Researcher: The target is a DUF2283 domain-containing protein from Planctomicrobium piriforme: MNFDRASGQMVANDIDGNEYILDWVETIRQDDHPGKLLKASSIVIFRDSMGRVIGVELIEPDVFALCESGRTIYFTSGDNPSAWM

The starting binder is an antibody Fv: VH: DVQLQESGPSLVKPSQTLSLTCSVTGDSVTRGFWSWIRKFPGNRLEYMGFVNPKGETGYNPSLKSRISITRDTSKNQYYLDLNSVTTEDTATYYCANTWLGYWGQGTLVTVSA VL: DIVLTQSPATLSVTPGNSVSLSCRASQSVLNSLHWYQQKSHESPRLLIKYASILESGIPSRFSGSGSGTDFTLSINSVETEDFGMYFCQQDYDSISTFGGGTKLEIK

Folding the sequences together gives this model.
């Protein structure tokens, strides 16, 4: 379904008030062959406004950690990807 | 189903501006990153640049002074302008959203006097 | 710029044999390395995404491995429809880059 494409833009802030605008896309492992039952899995890829890959770890539904810096960021608006993480 | 289709001239003269349109159906050009990629004779691929959801762009440094990528969200299209072309710009041009695996058919543009 | 170096430039193989294609990045791209097949007069076809994830509709004889700087595309039991060009692409950085390609041809 066209409206079920898992992608969006998340806005989050850290405790110092710095704002992070991250574009994200779910990519699904599609190893679904006829006659073979395979486990479906997905990952979410985050990127900054210039398209650079940003490592992001889910802590809680509204709380994430930036992998490189270790900073905790808090969802404030936009599209929350936690349901796919 | 997402489809991308390139359109524009197949022949451009040196020093002119190459202008191409990508028409997108099945998804919005305001979602994700939309790109132009070209393939030279000899099978070398070059990523040219993108437009992001906010309408901001990023360009390959080798093209930065000559390239412009724009979009028209009401038509669900995005565009390539490449200024001051030379015969070295002869290539097949693709519009693409490679994050989601979408590519157009490609359009051959020849730059010749 | 992140340079992707593919080797060999040309690989001749008899159908039924297996091959491996190499892509090396000039700096780490983590897992943001993708493999494409391109046949004459066609658009690139995504085979493997994020180093090792098989794209939907791609035969299971294709597989990918590696991370960081060294990546391998493997084709187990090459079939006649597999001949053509193969490219790696990184999209770890703002501006994506492609390898120079490997031509897979019949021996």
């Amino acid at each position: 379904m066209n409206f079920d494409r898992a992608s969006g833009q998340m806005v989050a802030n850290d405790i110092d008030g710095n704002e992070y605008i991250l574009d994200w896309v779910e990519t699904i492992r599609q190893d679904d062959h006829p006659g073979k039952l395979l486990k479906a899995s997905s990952i979410v890829i985050f990127r900054d406004s210039m398209g650079r890959v940003i490592g992001v770890e889910l802590i809680e539904p509204d709380v994430f950690a930036l992998c490189e810096s270790g900073r905790t960021i808090y969802f404030t608006s936009g599209d929350n990807p936690s349901a796919w993480m | 189903d997402v489809q991308l289709q390139e359109s524009g001239p197949s022949l451009v003269k040196p020093s002119q501006t190459l202008s191409l349109t990508c028409s997108v159906t099945g998804d919005s050009v305001t979602r994700g990153f939309w790109s132009w990629i070209r393939k030279f004779p000899g099978n070398r691929l070059e990523y040219m640049g993108f437009v992001n959801p906010k309408g901001e762009t990023g360009y390959n440094p080798s093209l930065k002074s000559r390239i412009s990528i724009t979009r028209d969200t009401s038509k669900n299209q995005y565009y390539l302008d490449l200024n001051s072309v030379t015969t070295e710009d002869t290539a097949t041009y693709y519009c693409a959203n490679t994050w989601l695996g979408y590519w157009g058919q490609g359009t051959l543009v020849t730059v010749s006097a | 710029d992140i340079v992707l170096t593919q080797s060999p430039a040309t690989l001749s193989v008899t159908p039924g044999n297996s091959v491996s294609l190499s892509c090396r990045a000039s700096q780490s791209v983590l897992n943001s390395l993708h493999w494409y097949q391109q046949k004459s007069h066609e658009s690139p076809r995504l085979l493997i995404k994020y180093a090792s994830i098989l794209e939907s509709g791609i035969p299971s004889r294709f597989s990918g491995s590696g991370s960081g700087t060294d990546f391998t595309l493997s084709i187990n039991s090459v079939e006649t429809e597999d001949f053509g060009m193969y490219f790696c692409q990184q999209d770890y950085d703002s501006i994506s880059t492609f390898g120079g390609g490997t031509k897979l041809e019949i021996k």

Where do they meet?

Modeller: The structures and binding effects are computed, not measured, and may be mistaken. Heavy-chain residues carry H:, light-chain residues L:, and target residues no prefix; numbering is sequential along each chain.

The Fv covers target strands bearing Val25, Thr27, Ile45 and Arg47, and the loop from Ser49 to Val53. L:Tyr50 lies against the strands, L:Asp91 forms a salt bridge with Arg47, and H:Phe33, H:Phe50 and L:Ser94 gather around Met50.

Researcher: Tell me what histidine in place of L:Ser56 does to affinity for the target.

Modeller: It leaves predicted affinity about unchanged. This CDR-L2 serine has no stable contact, and histidine only grazes Asn2. A salt bridge appears elsewhere, between L:Asp93 and Arg52, without evident benefit. The starting design remains the running best.

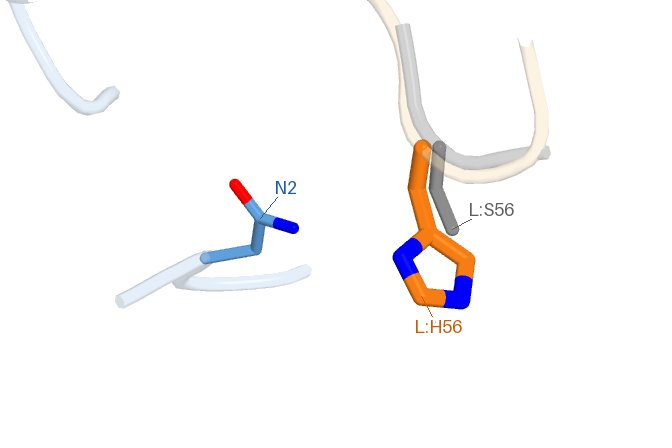
Histidine in place of L:Ser56 near Asn2, with the old side chain gray, the new one orange and target residues blue. In every panel, a dashed line is a polar contact in that particular model; the discussion ignores those that don't recur across predictions.

Researcher: Should asparagine in place of H:Arg31, with methionine in place of H:Phe50, be considered a gain-of-binding variant?

Modeller: No, it is predicted to lose binding. The CDR-H1 arginine hydrogen-bonds to Ser7, and the CDR-H2 phenylalanine rests against Met50. The variant has no reliable pose, and either substitution could be responsible.

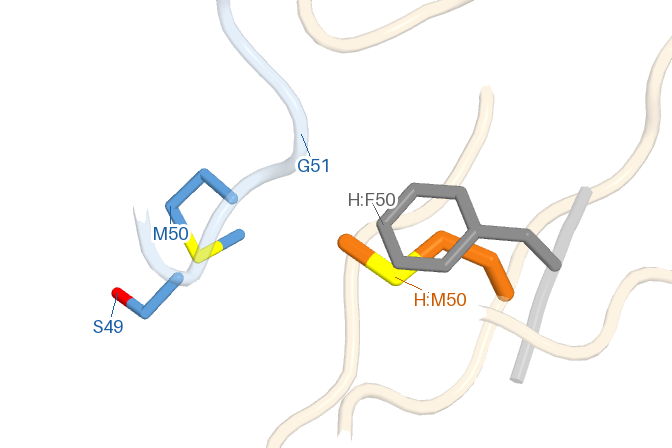
Methionine in place of H:Phe50, with target Ser49, Met50 and Gly51.

Researcher: I'm tempted to drop methionine in place of L:Ser56 from the panel. Would that mean missing a better binder?

Modeller: No, it is expected to bind about the same. Methionine reaches Gln30, which serine does not. Since histidine is also neutral, this position seems peripheral.

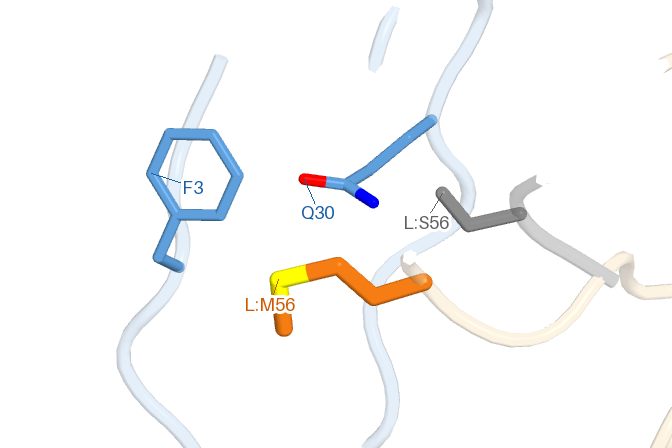
Methionine in place of L:Ser56, with target Phe3 and Gln30.

Researcher: Would aspartate in place of L:Tyr50 be considered an affinity-maturing change?

Modeller: No, it sharply erodes predicted affinity. The CDR-L2 tyrosine covers Thr27 and Ile45, whereas the variant cannot be placed with confidence. A short, charged side chain is probably a poor substitute for a broad ring on this largely nonpolar patch.

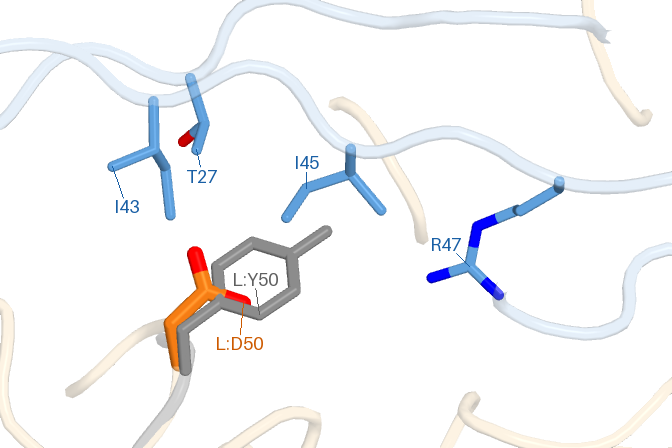
Aspartate in place of L:Tyr50, overlaid on the earlier pose with target Thr27, Ile43, Ile45 and Arg47.

Researcher: Does the variant with alanine in place of H:Leu100 show enhanced affinity over the running best?

Modeller: Yes, enhanced in the prediction, and it becomes the running best. The CDR-H3 leucine touches Arg5 and Val25, while alanine makes no lasting contact. The pose shifts: L:Asn31 gains a hydrogen bond to Thr27 as L:Lys49 loses its own, L:Tyr50 reaches Val25, and H:Phe33 and H:Pro53 leave Asp23. Removing bulk may let the light chain settle better on the strands.

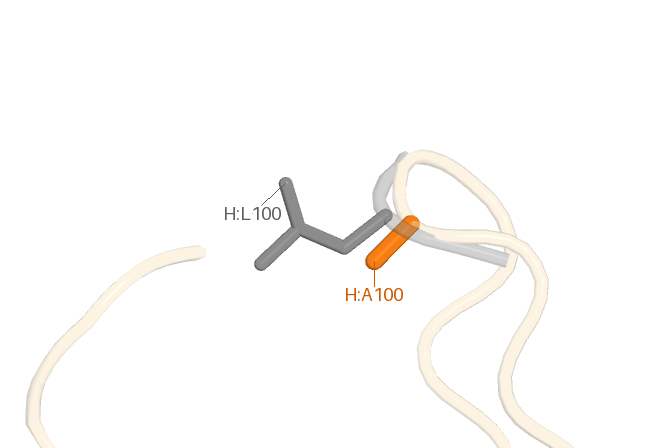
Alanine in place of H:Leu100, with the old binder overlaid on the new pose.

Researcher: Does the variant with serine in place of H:Gly58 hold on to the target more tightly?

Modeller: Seemingly not; its modelled grip loosens greatly. This CDR-H2 glycine just brushes Met50, and serine yields no trustworthy pose. There may be no room for a side chain, or the backbone may need glycine's flexibility.

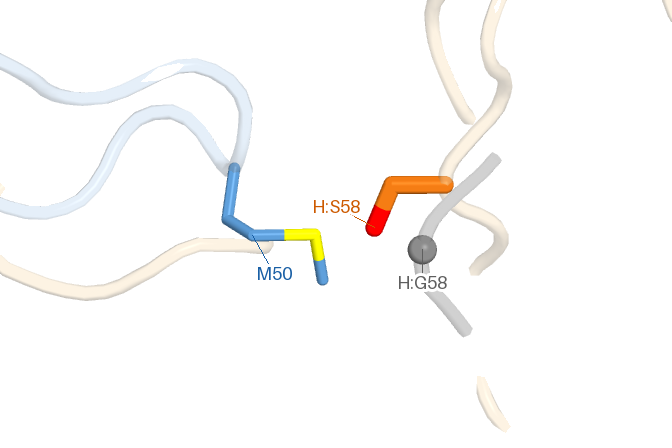
Serine in place of H:Gly58, with target Met50.

Researcher: Tell me what aspartate in place of L:Ser94 does to affinity.

Modeller: It lowers predicted affinity a great deal. The CDR-L3 serine sits against Met50 and hydrogen-bonds to its backbone. The variant's pose is uncertain, but aspartate lacks serine's hydrogen-bond donor, and burying its charge beside methionine could be costly.

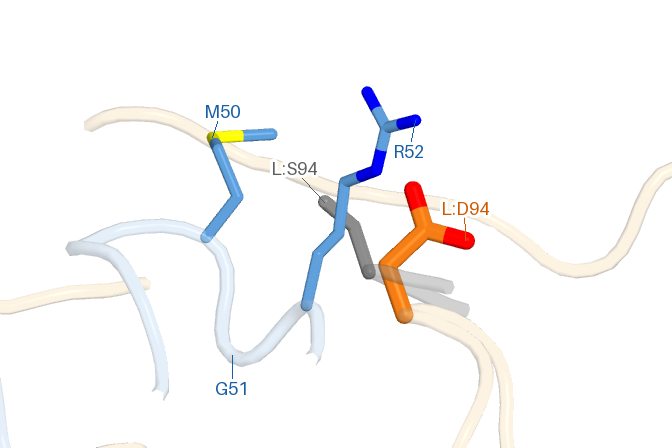
Aspartate in place of L:Ser94, with target Met50, Gly51 and Arg52.

Researcher: Should glutamine in place of L:Tyr50, with serine in place of L:Asp91, be considered a gain-of-binding variant?

Modeller: No, the computed loss of binding is large. In the running best, the tyrosine spans Val25, Thr27 and Ile45 and hydrogen-bonds to Arg47. The CDR-L3 aspartate holds that same arginine through a salt bridge and a backbone hydrogen bond. No convincing pose emerges for the variant. Losing both ring and charge plausibly undermines the hold on Arg47, though their shares cannot be separated.

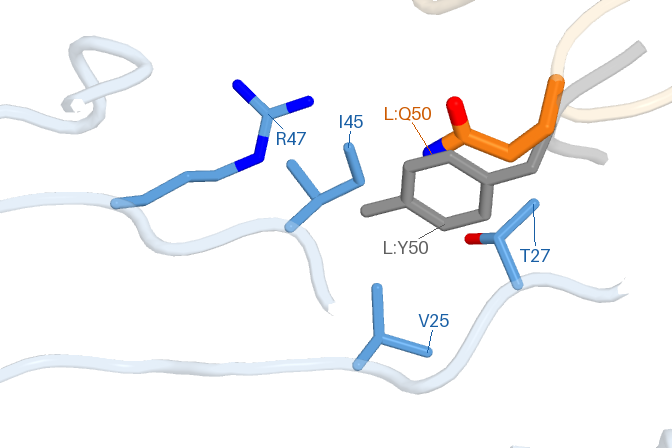
Glutamine in place of L:Tyr50, with target Val25, Thr27, Ile45 and Arg47.

Researcher: I'm tempted to drop leucine in place of H:Phe50. Would I miss a better binder?

Modeller: No, drop it; predicted binding declines steeply. Phenylalanine presses against Met50, and with leucine the complex has no dependable arrangement. Aromatic rings pair well with methionine sulfur, so hydrophobicity alone may be insufficient. That also fits the earlier paired variant carrying methionine here.

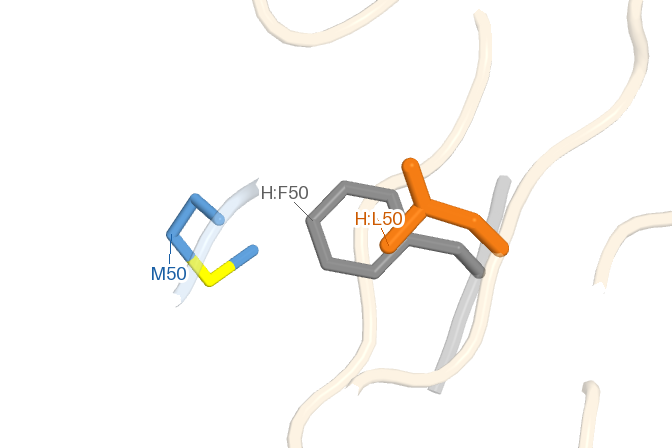
Leucine in place of H:Phe50, with target Met50.

Researcher: Would isoleucine in place of L:Val29 be considered an affinity-maturing change?

Modeller: Yes, it matures predicted affinity and joins H:Ala100 in the running best. Neither side chain at this CDR-L1 position keeps contact with the target, but nearby L:Asn31 gains a hydrogen bond to the Ile28 backbone. The extra carbon may adjust the loop's internal packing and so position its neighbour.

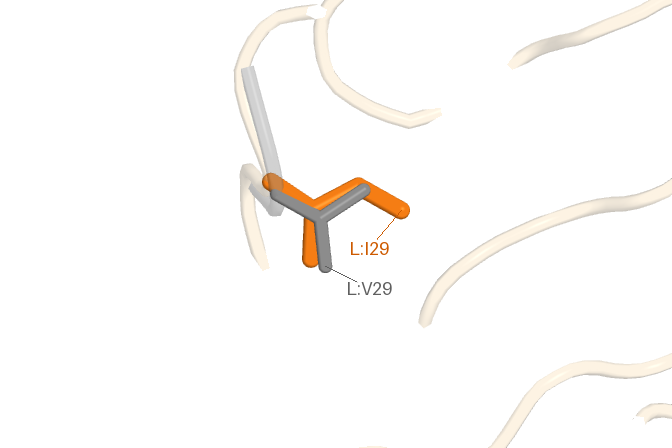
Isoleucine in place of L:Val29.

Researcher: Does the variant with tyrosine in place of L:Asp91 show enhanced affinity over the running best?

Modeller: No, computed affinity is greatly diminished. Tyrosine cannot reproduce aspartate's salt bridge to Arg47, and the variant finds no credible pose. Lost charge is a likely cause, shared with the earlier serine at this position, and the ring's bulk may add crowding.

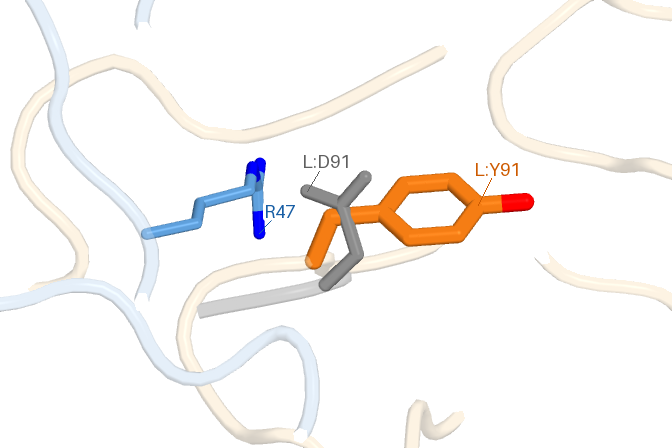
Tyrosine in place of L:Asp91, overlaid on the earlier pose with target Arg47.

Researcher: With isoleucine in place of H:Val29 and arginine in place of H:Trp99, does the Fv hold on more tightly?

Modeller: Seemingly yes, by the prediction, and both are carried forward. Neither valine nor isoleucine at that CDR-H1 position steadily touches the target. In CDR-H3, tryptophan lies against Asp23, Arg47 and Gly51; arginine stays against Arg47 and hydrogen-bonds to the Gly51 backbone. That bond may help, but two positive charges now sit close together, and L:Asn31 loses its bond to Ile28. The contacts don't fully explain the gain, and neither substitution can take sole credit.

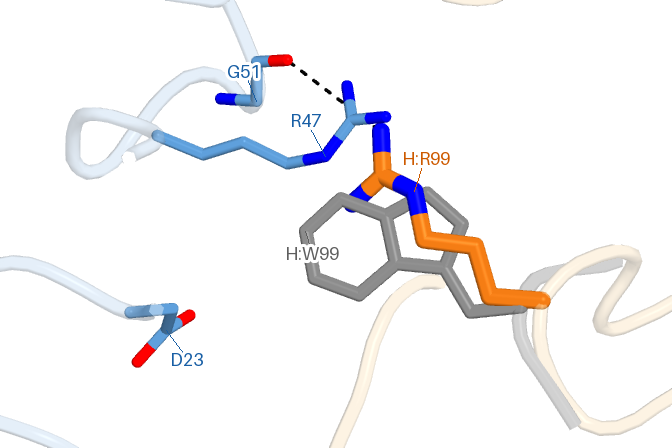
Arginine in place of H:Trp99, with target Asp23, Arg47 and Gly51.

Researcher: Tell me what valine in place of L:Ser32 does to affinity.

Modeller: It raises predicted affinity and enters the running best. The CDR-L1 serine only skims Ile45, Arg47 and Val53, whereas valine nestles against Ile45 and Val53. A small, branched hydrocarbon probably fills this nonpolar spot better than a hydroxyl does. L:Asn31 also regains its bond to the Ile28 backbone, and L:Ile53 comes to rest on Ile28.

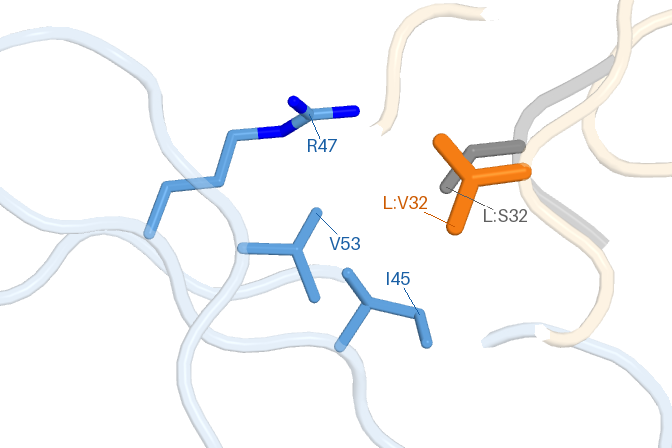
Valine in place of L:Ser32, with target Ile45, Arg47 and Val53.

Researcher: Should histidine in place of H:Phe33 be considered a gain-of-binding variant?

Modeller: No, the modelled effect on binding is neutral, so phenylalanine stays. In CDR-H1 it contacts Met50 and Gly51; histidine keeps Met50 and hydrogen-bonds to the Ser49 backbone. Elsewhere, the L:Gly66 backbone bonds to Gln30, and L:Ser94 trades its hydrogen bond to Met50 for packing. These exchanges seem to cancel.

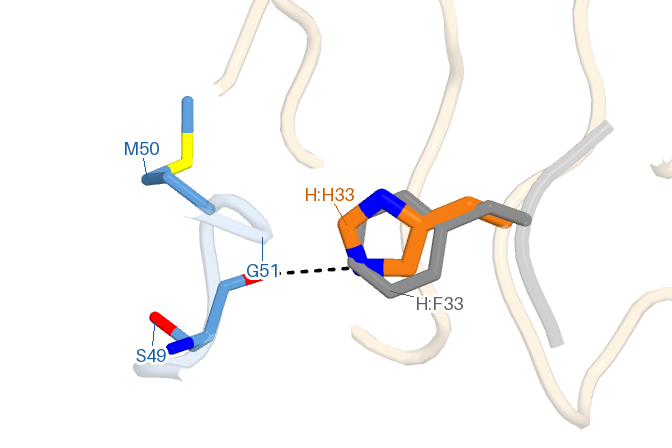
Histidine in place of H:Phe33, with target Ser49, Met50 and Gly51.

Researcher: I'm tempted to drop the variant with glutamine in place of L:Asn31 and asparagine in place of L:Ser94. Would that mean missing a better binder?

Modeller: No, drop it; binding is predicted to decline. Glutamine keeps the Ile28 backbone bond and leans on Thr27 and Ile43, but loses the hydrogen bond to Thr27. The new asparagine keeps the Met50 backbone bond and adds contact with Gly51 and Arg52. H:Glu56 meets Met50, while L:Ile53 leaves Ile28. The added packing apparently fails to offset the losses, though neither substitution is isolated.

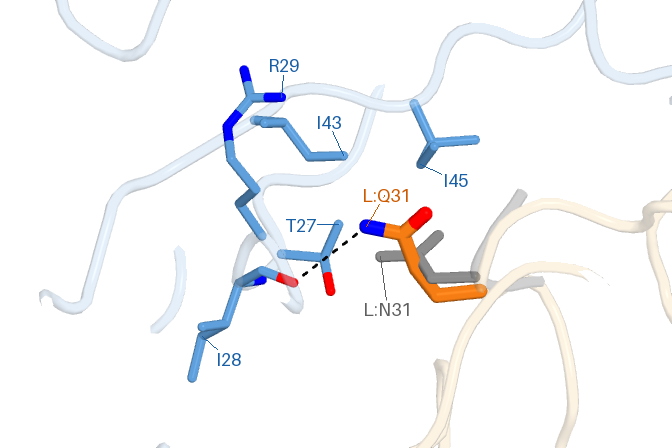
Glutamine in place of L:Asn31, with target Thr27, Ile28, Arg29, Ile43 and Ile45.

Researcher: Would glycine in place of L:Leu54 be considered an affinity-maturing change?

Modeller: No, computed affinity stays about flat, and the running best stands. The CDR-L2 leucine has no persistent contact and glycine scarcely reaches Phe3, so little seems to depend on this side chain.

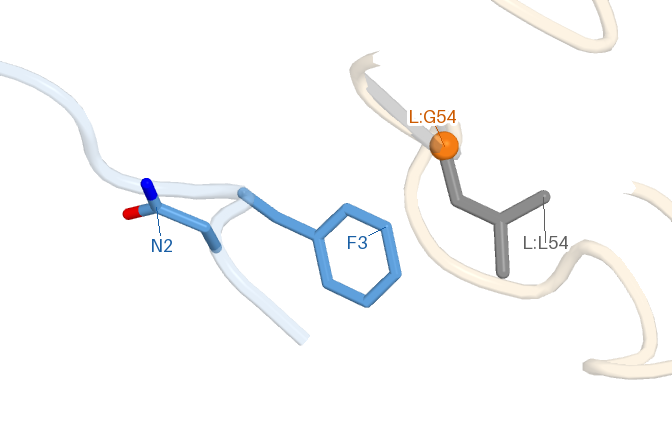
Glycine in place of L:Leu54, with target Asn2 and Phe3.

Researcher: Does the variant with proline in place of L:Tyr50 show enhanced affinity over the running best?

Modeller: No, predicted affinity is severely diminished. Tyrosine's packing on Val25, Thr27 and Ile45 and its bond to Arg47 give way to a glancing touch on Arg5. L:Val32 also loses Ile45 and Val53, and L:Ile53 loses Thr27. Together with the aspartate and glutamine variants, this suggests that the ring seats the light chain on the strands.

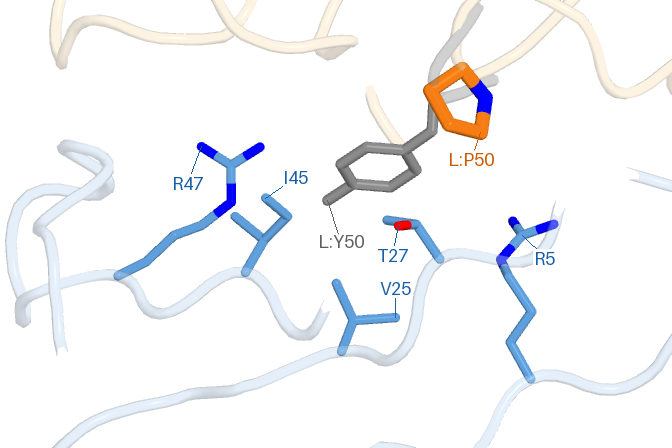
Proline in place of L:Tyr50, with target Arg5, Val25, Thr27, Ile45 and Arg47.

Researcher: Which design is best overall?

Modeller: The one carrying H:Ile29, H:Arg99, H:Ala100, L:Ile29 and L:Val32. It is predicted to bind far better than the start, with a confidently modelled interface. Its sequence is: VH: DVQLQESGPSLVKPSQTLSLTCSVTGDSITRGFWSWIRKFPGNRLEYMGFVNPKGETGYNPSLKSRISITRDTSKNQYYLDLNSVTTEDTATYYCANTRAGYWGQGTLVTVSA VL: DIVLTQSPATLSVTPGNSVSLSCRASQSILNVLHWYQQKSHESPRLLIKYASILESGIPSRFSGSGSGTDFTLSINSVETEDFGMYFCQQDYDSISTFGGGTKLEIK

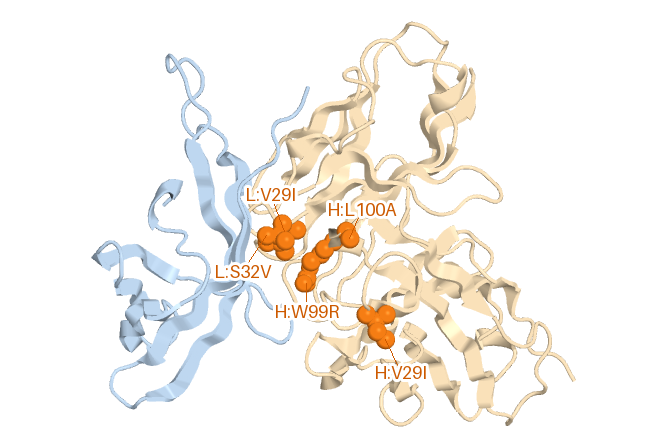
The final complex, with the target pale blue, the binder pale orange and side chains that differ from the start as orange spheres.

Researcher: What does this target want from a binder?

Modeller: On the strands, the predictions favor the aromatic ring of L:Tyr50 over Val25, Thr27 and Ile45, and the negative charge of L:Asp91 against Arg47. Beside them, they favor a small hydrophobe, L:Val32, against Ile45 and Val53. L:Asn31 supplies hydrogen bonds to Thr27 and Ile28, with L:Ile53 packing alongside.

Around Met50, they favor phenylalanine at H:50, glycine at H:58 and a ring at H:33, where histidine does about as well as phenylalanine. The target loop's backbone takes hydrogen bonds from H:Asn52, H:Arg99, L:Ser94 and the backbone of L:Tyr92, although the arginine's benefit is seen only together with H:Ile29. Small H:Ala100 and slightly larger L:Ile29 are favored without steady contacts of their own, probably through fit.

The predictions argue against replacing L:Tyr50, L:Asp91 or H:Phe50, adding a side chain at H:58, or putting a negative charge at L:94. The substitutions at peripheral L:54 and L:56 offer no predicted gain.